# Nanobody edits against a bacterial nucleotidyltransferase domain protein

The target was a bacterial protein containing a polymerase beta nucleotidyltransferase domain, and the sequence used may represent just one domain. Its binding site spanned strands, helices and loops, mixing acidic side chains with aromatic and aliphatic patches.

Target sequence: MGAVDTAIENRARAAVKVLSRFGAVRAAYLFGSHVEGAPDEWSDIDVAVFMEGIEEWDIHQHVAAMALVMAKVGSDVETHLFPVSSLDNPPRASFAQYILRHGIRIFEQQ

Starting nanobody (VHH, 113 residues): QVQLQESGGGLVQPGGSLRLSCAASGTIVSLFDMGWYRQAPGKERELVASISPRGKTYYAESVEGRFTISRDNVKNTLYLQMNSLKPEDTAMYYCRDEFYGSWGQGTQVTVSS

The predicted pose of the binder on its target:
Amino acid sequence: MGAVDTAIENRARAAVKVLSRFGAVRAAYLFGSHVEGAPDEWSDIDVAVFMEGIEEWDIHQHVAAMALVMAKVGSDVETHLFPVSSLDNPPRASFAQYILRHGIRIFEQQ
Amino acid sequence: QVQLQESGGGLVQPGGSLRLSCAASGTIVSLFDMGWYRQAPGKERELVASISPRGKTYYAESVEGRFTISRDNVKNTLYLQMNSLKPEDTAMYYCRDEFYGSWGQGTQVTVSS
């Protein structure tokens, strides 16, 4: 295991664990510069999280989830929330499809 | 119900600039990933640019360095600044809320001498 790669994955998994307090996570993908580019010390960790029922959340639930990830994991981790329909049937050439093709799956509900 | 209304398209000469706007309601442009897409006649719709809740941006290789996605959180509006326009940029441009999956009606950009 590369130390930097493992540490990045562990922090992304920590974000998934926090978000699991708010609802069922179906899958999560690491993407962005740590996966495809040449990250530096200021590079954000980008995690796409596909959650059940999230489209029915009100604004307070969205803000609370984002705030808790920042507090528990760090401000350099950005979670990108998607409904499960974007996982199961991503539109062609969409951002979700890009993530599914180029990202690393770090979580999947069995 | 999410509603997205694009504007700012038009006819421009090669090398020119346009700024597209997408006024949103029923969603919050700073809470979700937002994107600009385009579709030329006879071609598939393609992602041009996206912006994350934190303001991190992603661009298609064909437009990087020339296009800039941005937003105004107070006006709940998404923008696409398009510079150094080429005939190949001619397309109908759409904004999209990546969370709800909603599309606007589109605004036409035509780059021709």

All structures and effects described here came from computation, and none from experiment. Residues are numbered sequentially along each chain, not by an antibody scheme.

At the start, the binder's CDR1 lay against target Ile59, His62, His80 and Phe95, while CDR2 made polar contacts around target Asp46 and Glu78. CDR3 reached a patch including target Ile54 and Leu81, and the framework met the target's Arg92 to Phe95 stretch. Each round edited the best design so far, called the current lead.

Round 1. The predicted binding outcome for Phe32Glu in CDR1, compared with the starting design, was a gain. The phenyl ring had rested against target His62, which glutamate only grazed. Binder Phe99 and Tyr100 picked up contacts with target Trp57, while binder Asp33 lost target Phe95 and binder Tyr58 lost target Phe31 and Asp46. Removing the ring may have let CDR3 settle more favorably. This variant became the current lead.

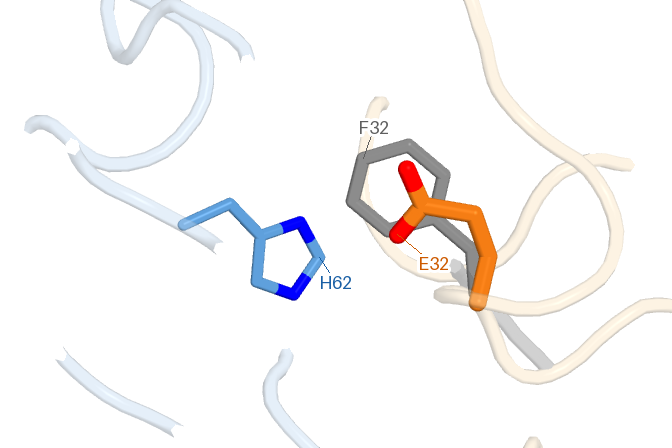
Phe32Glu beside target His62, with the old side chain in gray, the new one in orange and the target residue in blue. Throughout, dashed lines are the polar contacts of just the one model drawn; a bond that most other predictions lack is treated as absent in the text.

Round 2. The Arg96Gly variant, edited in CDR3, was predicted to be a worse binder than the current lead. Arginine had brushed target Ser86 and Pro91, whereas glycine made no lasting contact, and binder Trp103 also came away from Pro91. Since its own contacts were light, arginine may have mattered by supporting the base of the loop. The edit was dropped.

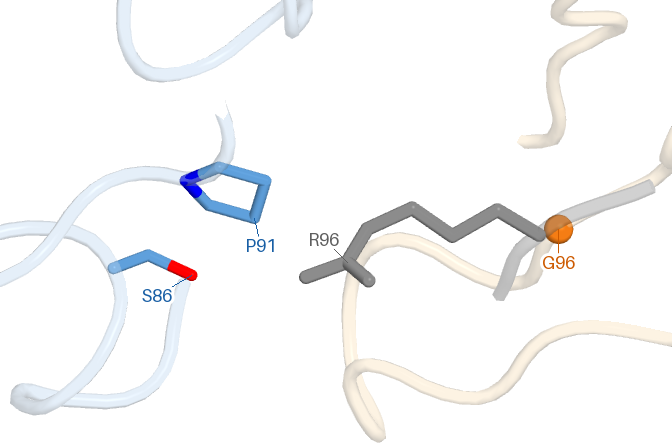
Arg96Gly with target Ser86 and Pro91.

Round 3. As a result of Phe99Asn in CDR3, predicted affinity decreased. Phenylalanine had nestled among target Ile54, Trp57, His62 and Leu81, and asparagine traded this for a hydrogen bond to the Leu81 backbone. Among other shifts, binder Arg54 gained a salt bridge to target Glu78, but binder Tyr37 and Ser52 lost hydrogen bonds. A polar amide probably suited this largely nonpolar patch poorly, and Phe99 stayed.

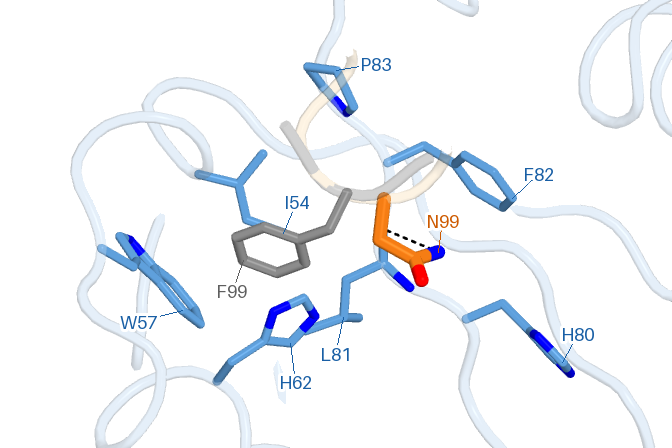
Phe99Asn among target Ile54, Trp57, His62 and Leu81.

Round 4. For Ser50Gly with Ser52Ile, both in CDR2, the computed binding outcome was a large loss against the current lead. Ser50 had lightly touched target Phe95, and Ser52 had hydrogen-bonded to target Glu78. The variant could not be placed reliably on the target. Isoleucine cannot replace a hydroxyl's bond to a carboxylate, and glycine may have loosened the backbone, but neither effect was isolated. Both serines were kept.

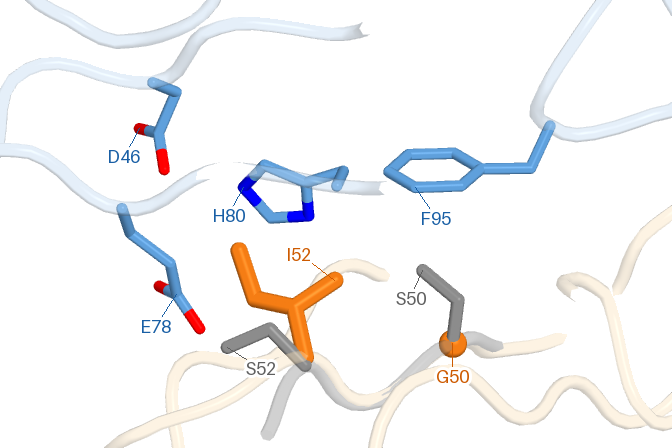
Ser50Gly and Ser52Ile, laid onto the earlier design's pose, with target Asp46, Glu78, His80 and Phe95.

Round 5. The variant combining Ile28Leu in CDR1 with Phe99Ala in CDR3 was modelled as a better binder than the current lead. Leu28 lay against target Ile59, as isoleucine had. Ala99 only skimmed the patch that the ring had filled, while neighboring binder Tyr100 gained packing and a hydrogen bond with target His62. The smaller residue may have made room for the tyrosine, although the credit could not be divided between the edits. Both were carried forward.

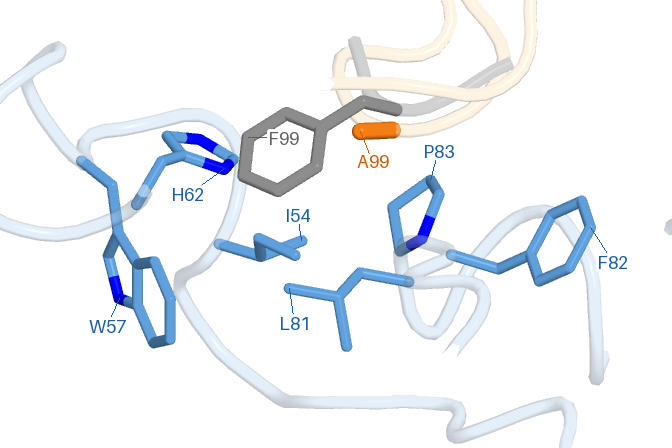
Phe99Ala among target Ile54, Trp57, His62 and Leu81.

Round 6. With Glu98Tyr and Tyr100Lys in CDR3, expected affinity fell sharply. Tyr98 kept the contact with target Phe82 and added Phe95. Lys100 lay along target Glu55 and Trp57 and still bonded to the Trp57 backbone, but lost tyrosine's interactions with His62. That loss or the added bulk at position 98 could have contributed, though the contacts did not clearly explain so large a drop. Neither edit was kept.

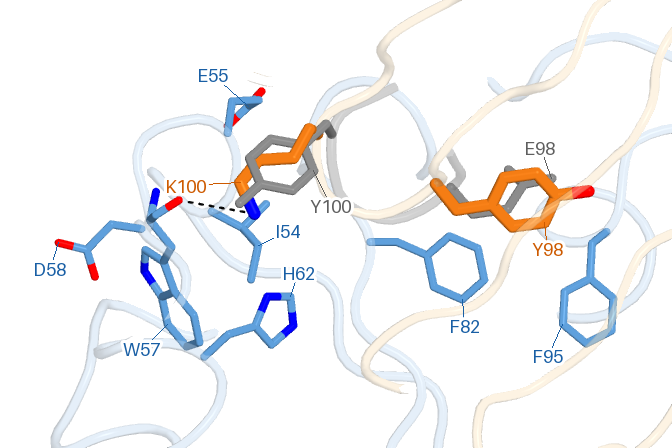
Glu98Tyr and Tyr100Lys with target Glu55, Trp57, His62, Phe82 and Phe95.

Round 7. The predicted binding outcome for Tyr58Ser in CDR2 with Gly101Leu in CDR3 was a loss relative to the current lead. Tyr58 had leaned on target Phe95, and serine held no stable contact. Leu101 pressed against target Pro83, which glycine had scarcely reached. The new packing may not have repaid the lost aromatic contact, or the loop may have needed glycine's flexibility. The pair was discarded.

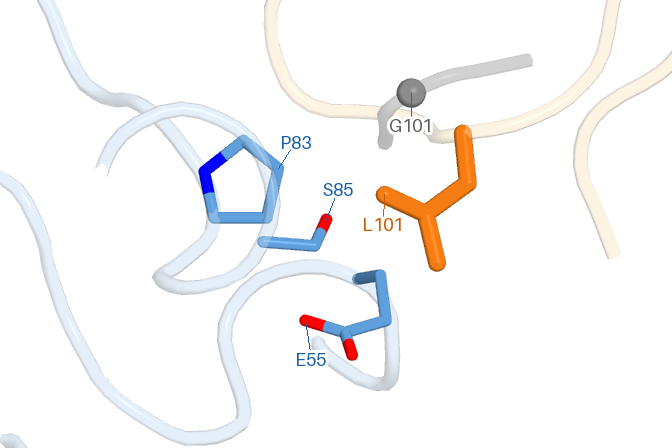
Gly101Leu near target Glu55, Pro83 and Ser85.

Round 8. The variant with Leu31Arg in CDR1 and Arg54Lys in CDR2 was computed to bind less well than the current lead. Arg31 still met target Val63, but brought a charge to that nonpolar contact. Lys54 preserved most of arginine's interactions, including the salt bridge to target Asp44, yet lost the hydrogen bond to the target's Val77 backbone. Arginine's broad guanidinium group may span those backbone sites better, though either edit could have been responsible. Both were dropped.

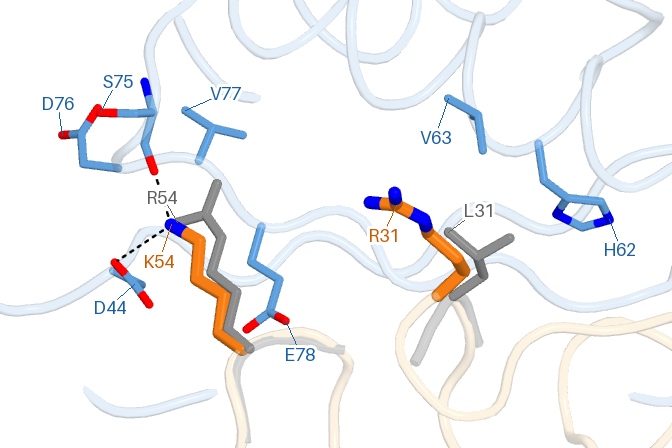
Leu31Arg and Arg54Lys with target Asp44, Val63, Ser75, Val77 and Glu78.

Round 9. After Tyr100Arg in CDR3, predicted affinity held about level. Arginine retained the packing against target Glu55 and the hydrogen bond to the Trp57 backbone, but gave up His62. Elsewhere, binder Lys56 gained a salt bridge to target Asp44. The His62 contacts therefore seemed replaceable, and positive charge at position 100 looked unlikely to explain round 6 alone. With no advantage to the edit, Tyr100 stayed.

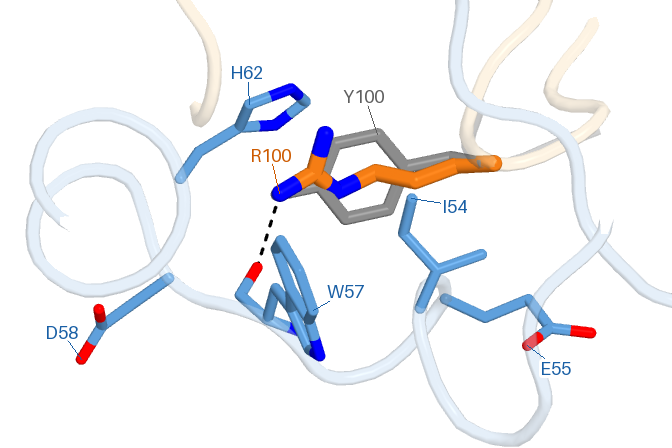
Tyr100Arg beside target Glu55, Trp57 and His62.

Round 10. For Asp33Trp in CDR1, the modelled binding outcome was a large loss against the current lead. Aspartate had sat against target His80 and hydrogen-bonded to it. With tryptophan, no dependable arrangement of the complex emerged. The indole was probably too bulky for this close polar contact, and Asp33 was retained.

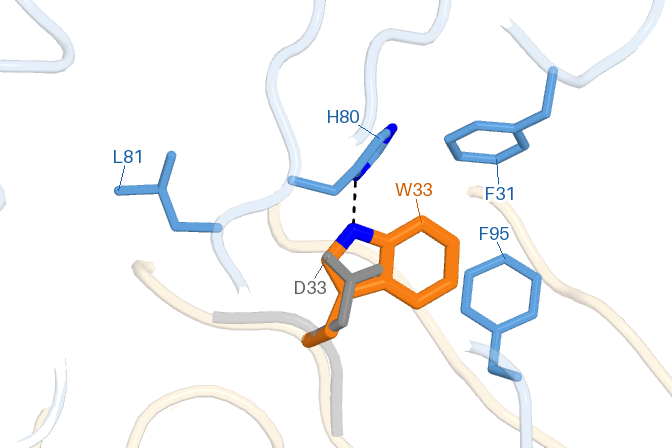
Asp33Trp with target Phe31, His80, Leu81 and Phe95.

Round 11. The Tyr100Phe variant was predicted to be a weaker binder than the current lead. The ring still lay against target Glu55 and His62, but the hydrogen bonds to His62 and the Trp57 backbone were gone. Because only a hydroxyl had been removed, hydrogen bonding appeared to matter at this CDR3 position, consistent with the tolerated arginine having kept the Trp57 bond. The edit was dropped.

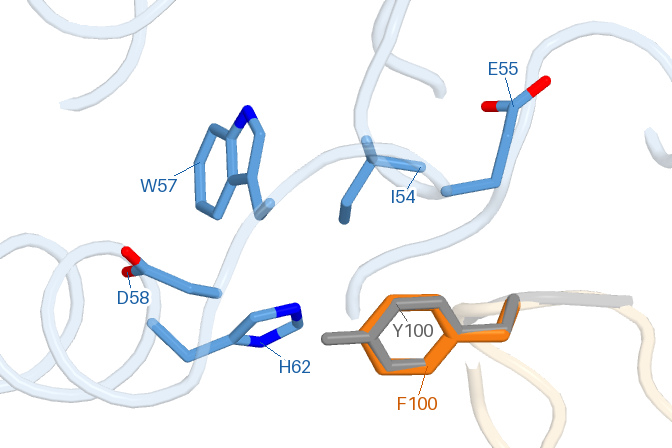
Tyr100Phe beside target Glu55, Trp57 and His62.

Round 12. As a result of Ala99Asn in CDR3, computed affinity decreased greatly. Where alanine had made only glancing contacts, asparagine pressed on target Leu81 and bonded to its backbone. Binder Arg96 and Glu98 gained packing, while Glu32, which rested on target His62 in the current lead, lost that contact. As in round 3, burying an amide may have cost more than its hydrogen bond returned. Ala99 stayed.

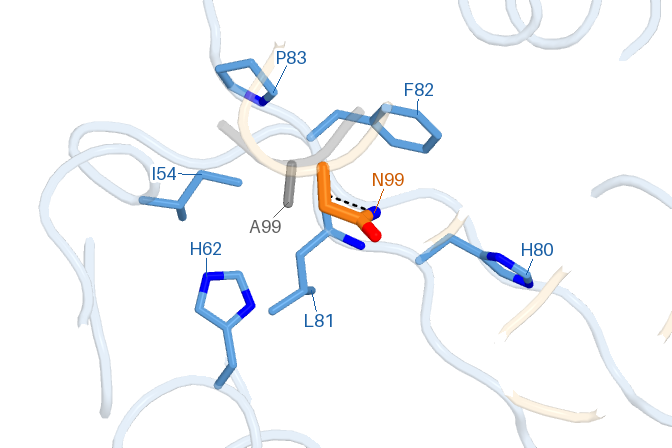
Ala99Asn among target Ile54, His62, Leu81 and Phe82.

Round 13. The expected binding outcome for Glu98Lys with Gly101Lys, both in CDR3, was a large loss compared with the current lead. Glu98 had rested on target Phe82, and Gly101 had just reached target Pro83. The variant had no trustworthy bound model, leaving charge reversal, added bulk and an altered loop shape as possible causes. Neither edit was kept.

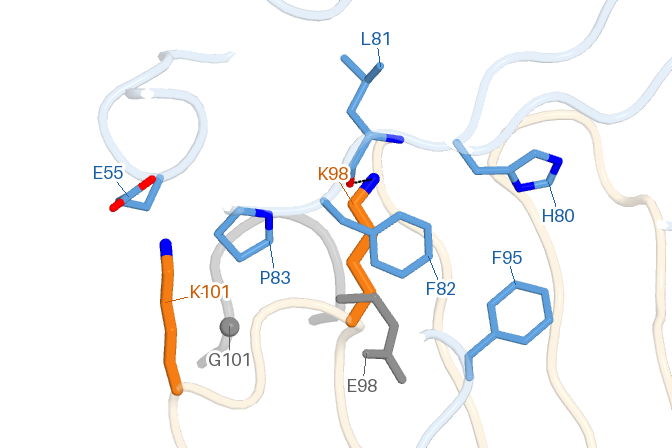
Glu98Lys and Gly101Lys with target Glu55, Phe82, Pro83 and Phe95.

Round 14. The Thr27Ile variant, edited in CDR1, was modelled as a worse binder than the current lead. Both side chains made only marginal contact with target Ile59, so the more hydrophobic one added no packing. The contacts did not explain the decline, and Thr27 remained.

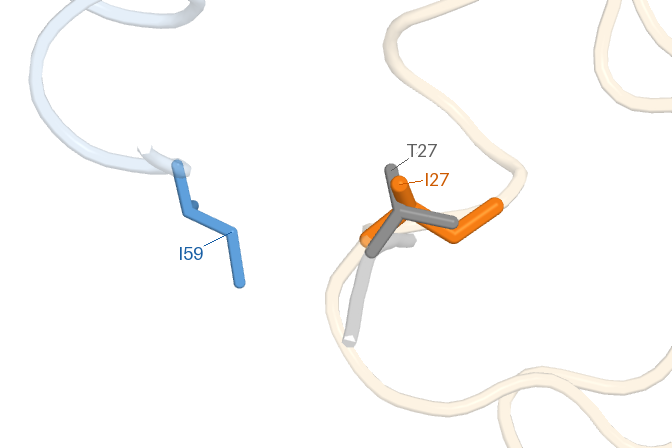
Thr27Ile near target Ile59.

Round 15. With Asp33Glu in CDR1 and Tyr100Pro in CDR3, predicted affinity dropped steeply. Glu33 preserved the interactions with target His80 and also reached Phe95. Pro100 lost tyrosine's hydrogen bonds and only grazed target Glu55 and Pro83, while binder Glu32 came off target His62. The contacts pointed toward proline, which also constrains the backbone, but a cost from the longer acid could not be excluded. Both edits were discarded.

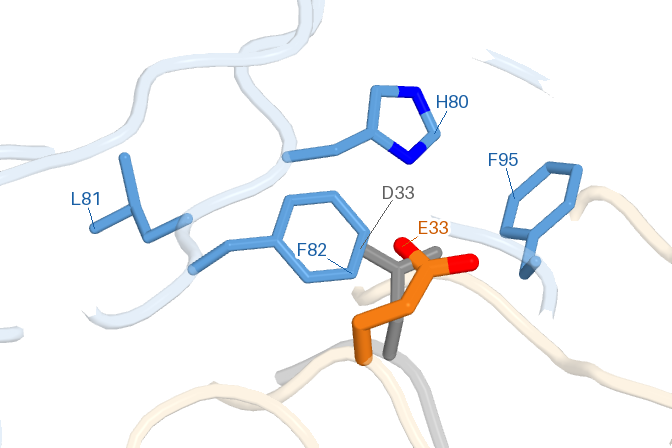
Asp33Glu with target His80, Leu81, Phe82 and Phe95.

Round 16. For Ser52His in CDR2 with Ala99Phe in CDR3, the computed binding outcome was a large loss against the current lead. His52 kept a hydrogen bond to target Glu78, lay against Glu78 and His80, and bonded to the Thr79 backbone. Phe99 refilled its former patch. However, binder Tyr37 lost its bond to the target's Phe95 backbone, and the backbone of binder Arg54 lost its bond to Glu78. One or both larger residues may have displaced the binder, and neither was kept.

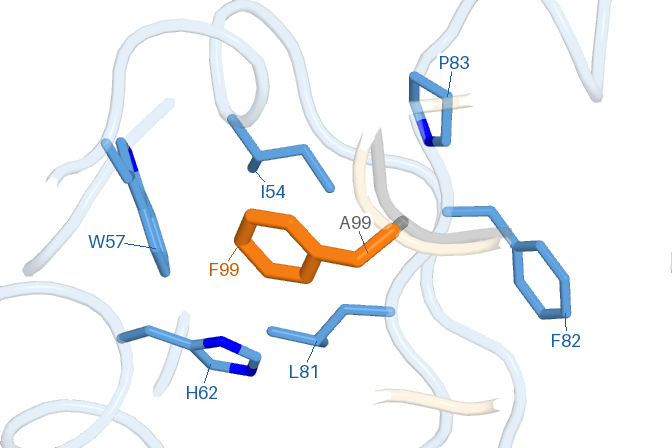
Ala99Phe among target Ile54, Trp57, His62 and Leu81.

Round 17. The Glu32Ser variant, edited in CDR1, was predicted to be a far better binder than the current lead. Glutamate had rested against target His62, which serine hardly touched. The backbone of binder Leu31 now hydrogen-bonded to His62, and binder Pro53 and Arg54 gained packing with target Met66 and Ser75, respectively. Together with round 1, this suggested that less bulk at position 32 let the surrounding loops sit closer. The variant became the current lead.

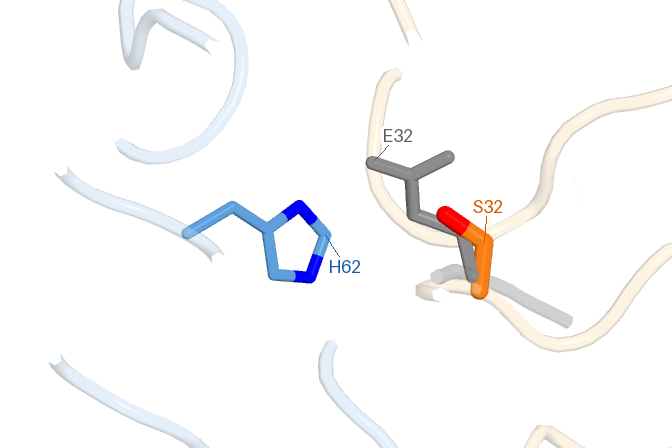
Glu32Ser beside target His62.

Round 18. As a result of Leu31Phe in CDR1 and Ser52Thr in CDR2, modelled affinity decreased. Phe31 kept its backbone bond to target His62 and its contact with Val63, but traded packing against His62 for Met66. Thr52 met target His80 and lacked serine's hydrogen bond to Glu78. Binder Arg54 and Tyr100 also lost packing with target Ser75 and His62, respectively. Extra bulk at either position may have disturbed the fit, and both edits were dropped.

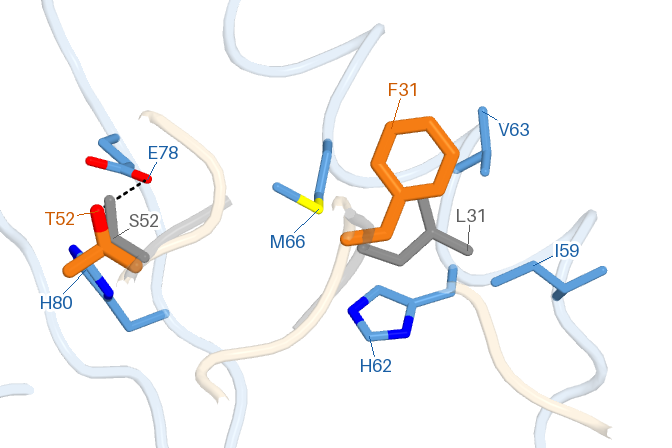
Leu31Phe and Ser52Thr with target His62, Val63, Met66, Glu78 and His80.

The best design overall came from round 17. It differed from the start by Ile28Leu, Phe32Ser and Phe99Ala, and was predicted to bind far better, with a confidently modelled interface.

Final sequence: QVQLQESGGGLVQPGGSLRLSCAASGTLVSLSDMGWYRQAPGKERELVASISPRGKTYYAESVEGRFTISRDNVKNTLYLQMNSLKPEDTAMYYCRDEAYGSWGQGTQVTVSS

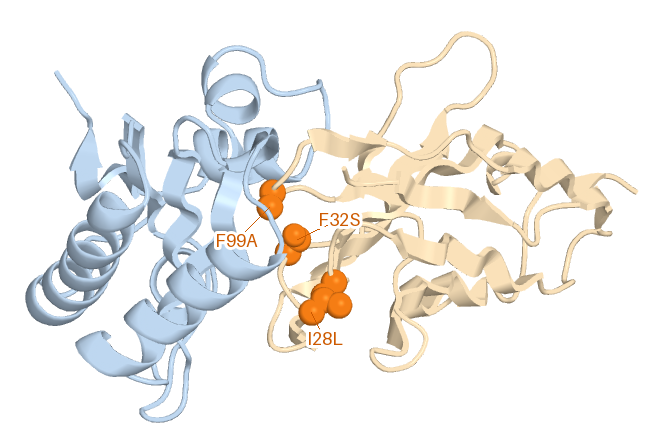
The whole final complex, with the target in pale blue, the binder in pale orange and the side chains that differ from the start as orange spheres.

For this target, the predictions favored polar anchors surrounded by nonpolar contacts. The apparent anchors were binder Asp33 on target His80, binder Ser52 on target Glu78, and binder Arg54 and Lys56 along the target's acidic Asp44, Asp46 and Glu78 patch. Binder position 100 did best with tyrosine or arginine, both able to donate a hydrogen bond to the target's Trp57 backbone. Around these, binder Leu28 and Leu31 covered target Ile59 and Val63, and binder Glu98 lay on target Phe82. Framework Tyr37, Glu44 and Leu47, which were never edited, held the target's Arg92 to Phe95 stretch.

The predictions also favored small side chains near target His62: serine at binder position 32 and, less certainly, alanine at 99. They disfavored asparagine at 99, tryptophan at 33, phenylalanine at 100, glycine at 96 and isoleucine at 27. Every variant that enlarged Ser52 or replaced Glu98 or Gly101 also fared worse, though always alongside another edit. Each predicted gain came with a smaller side chain and new contacts made by other binder residues.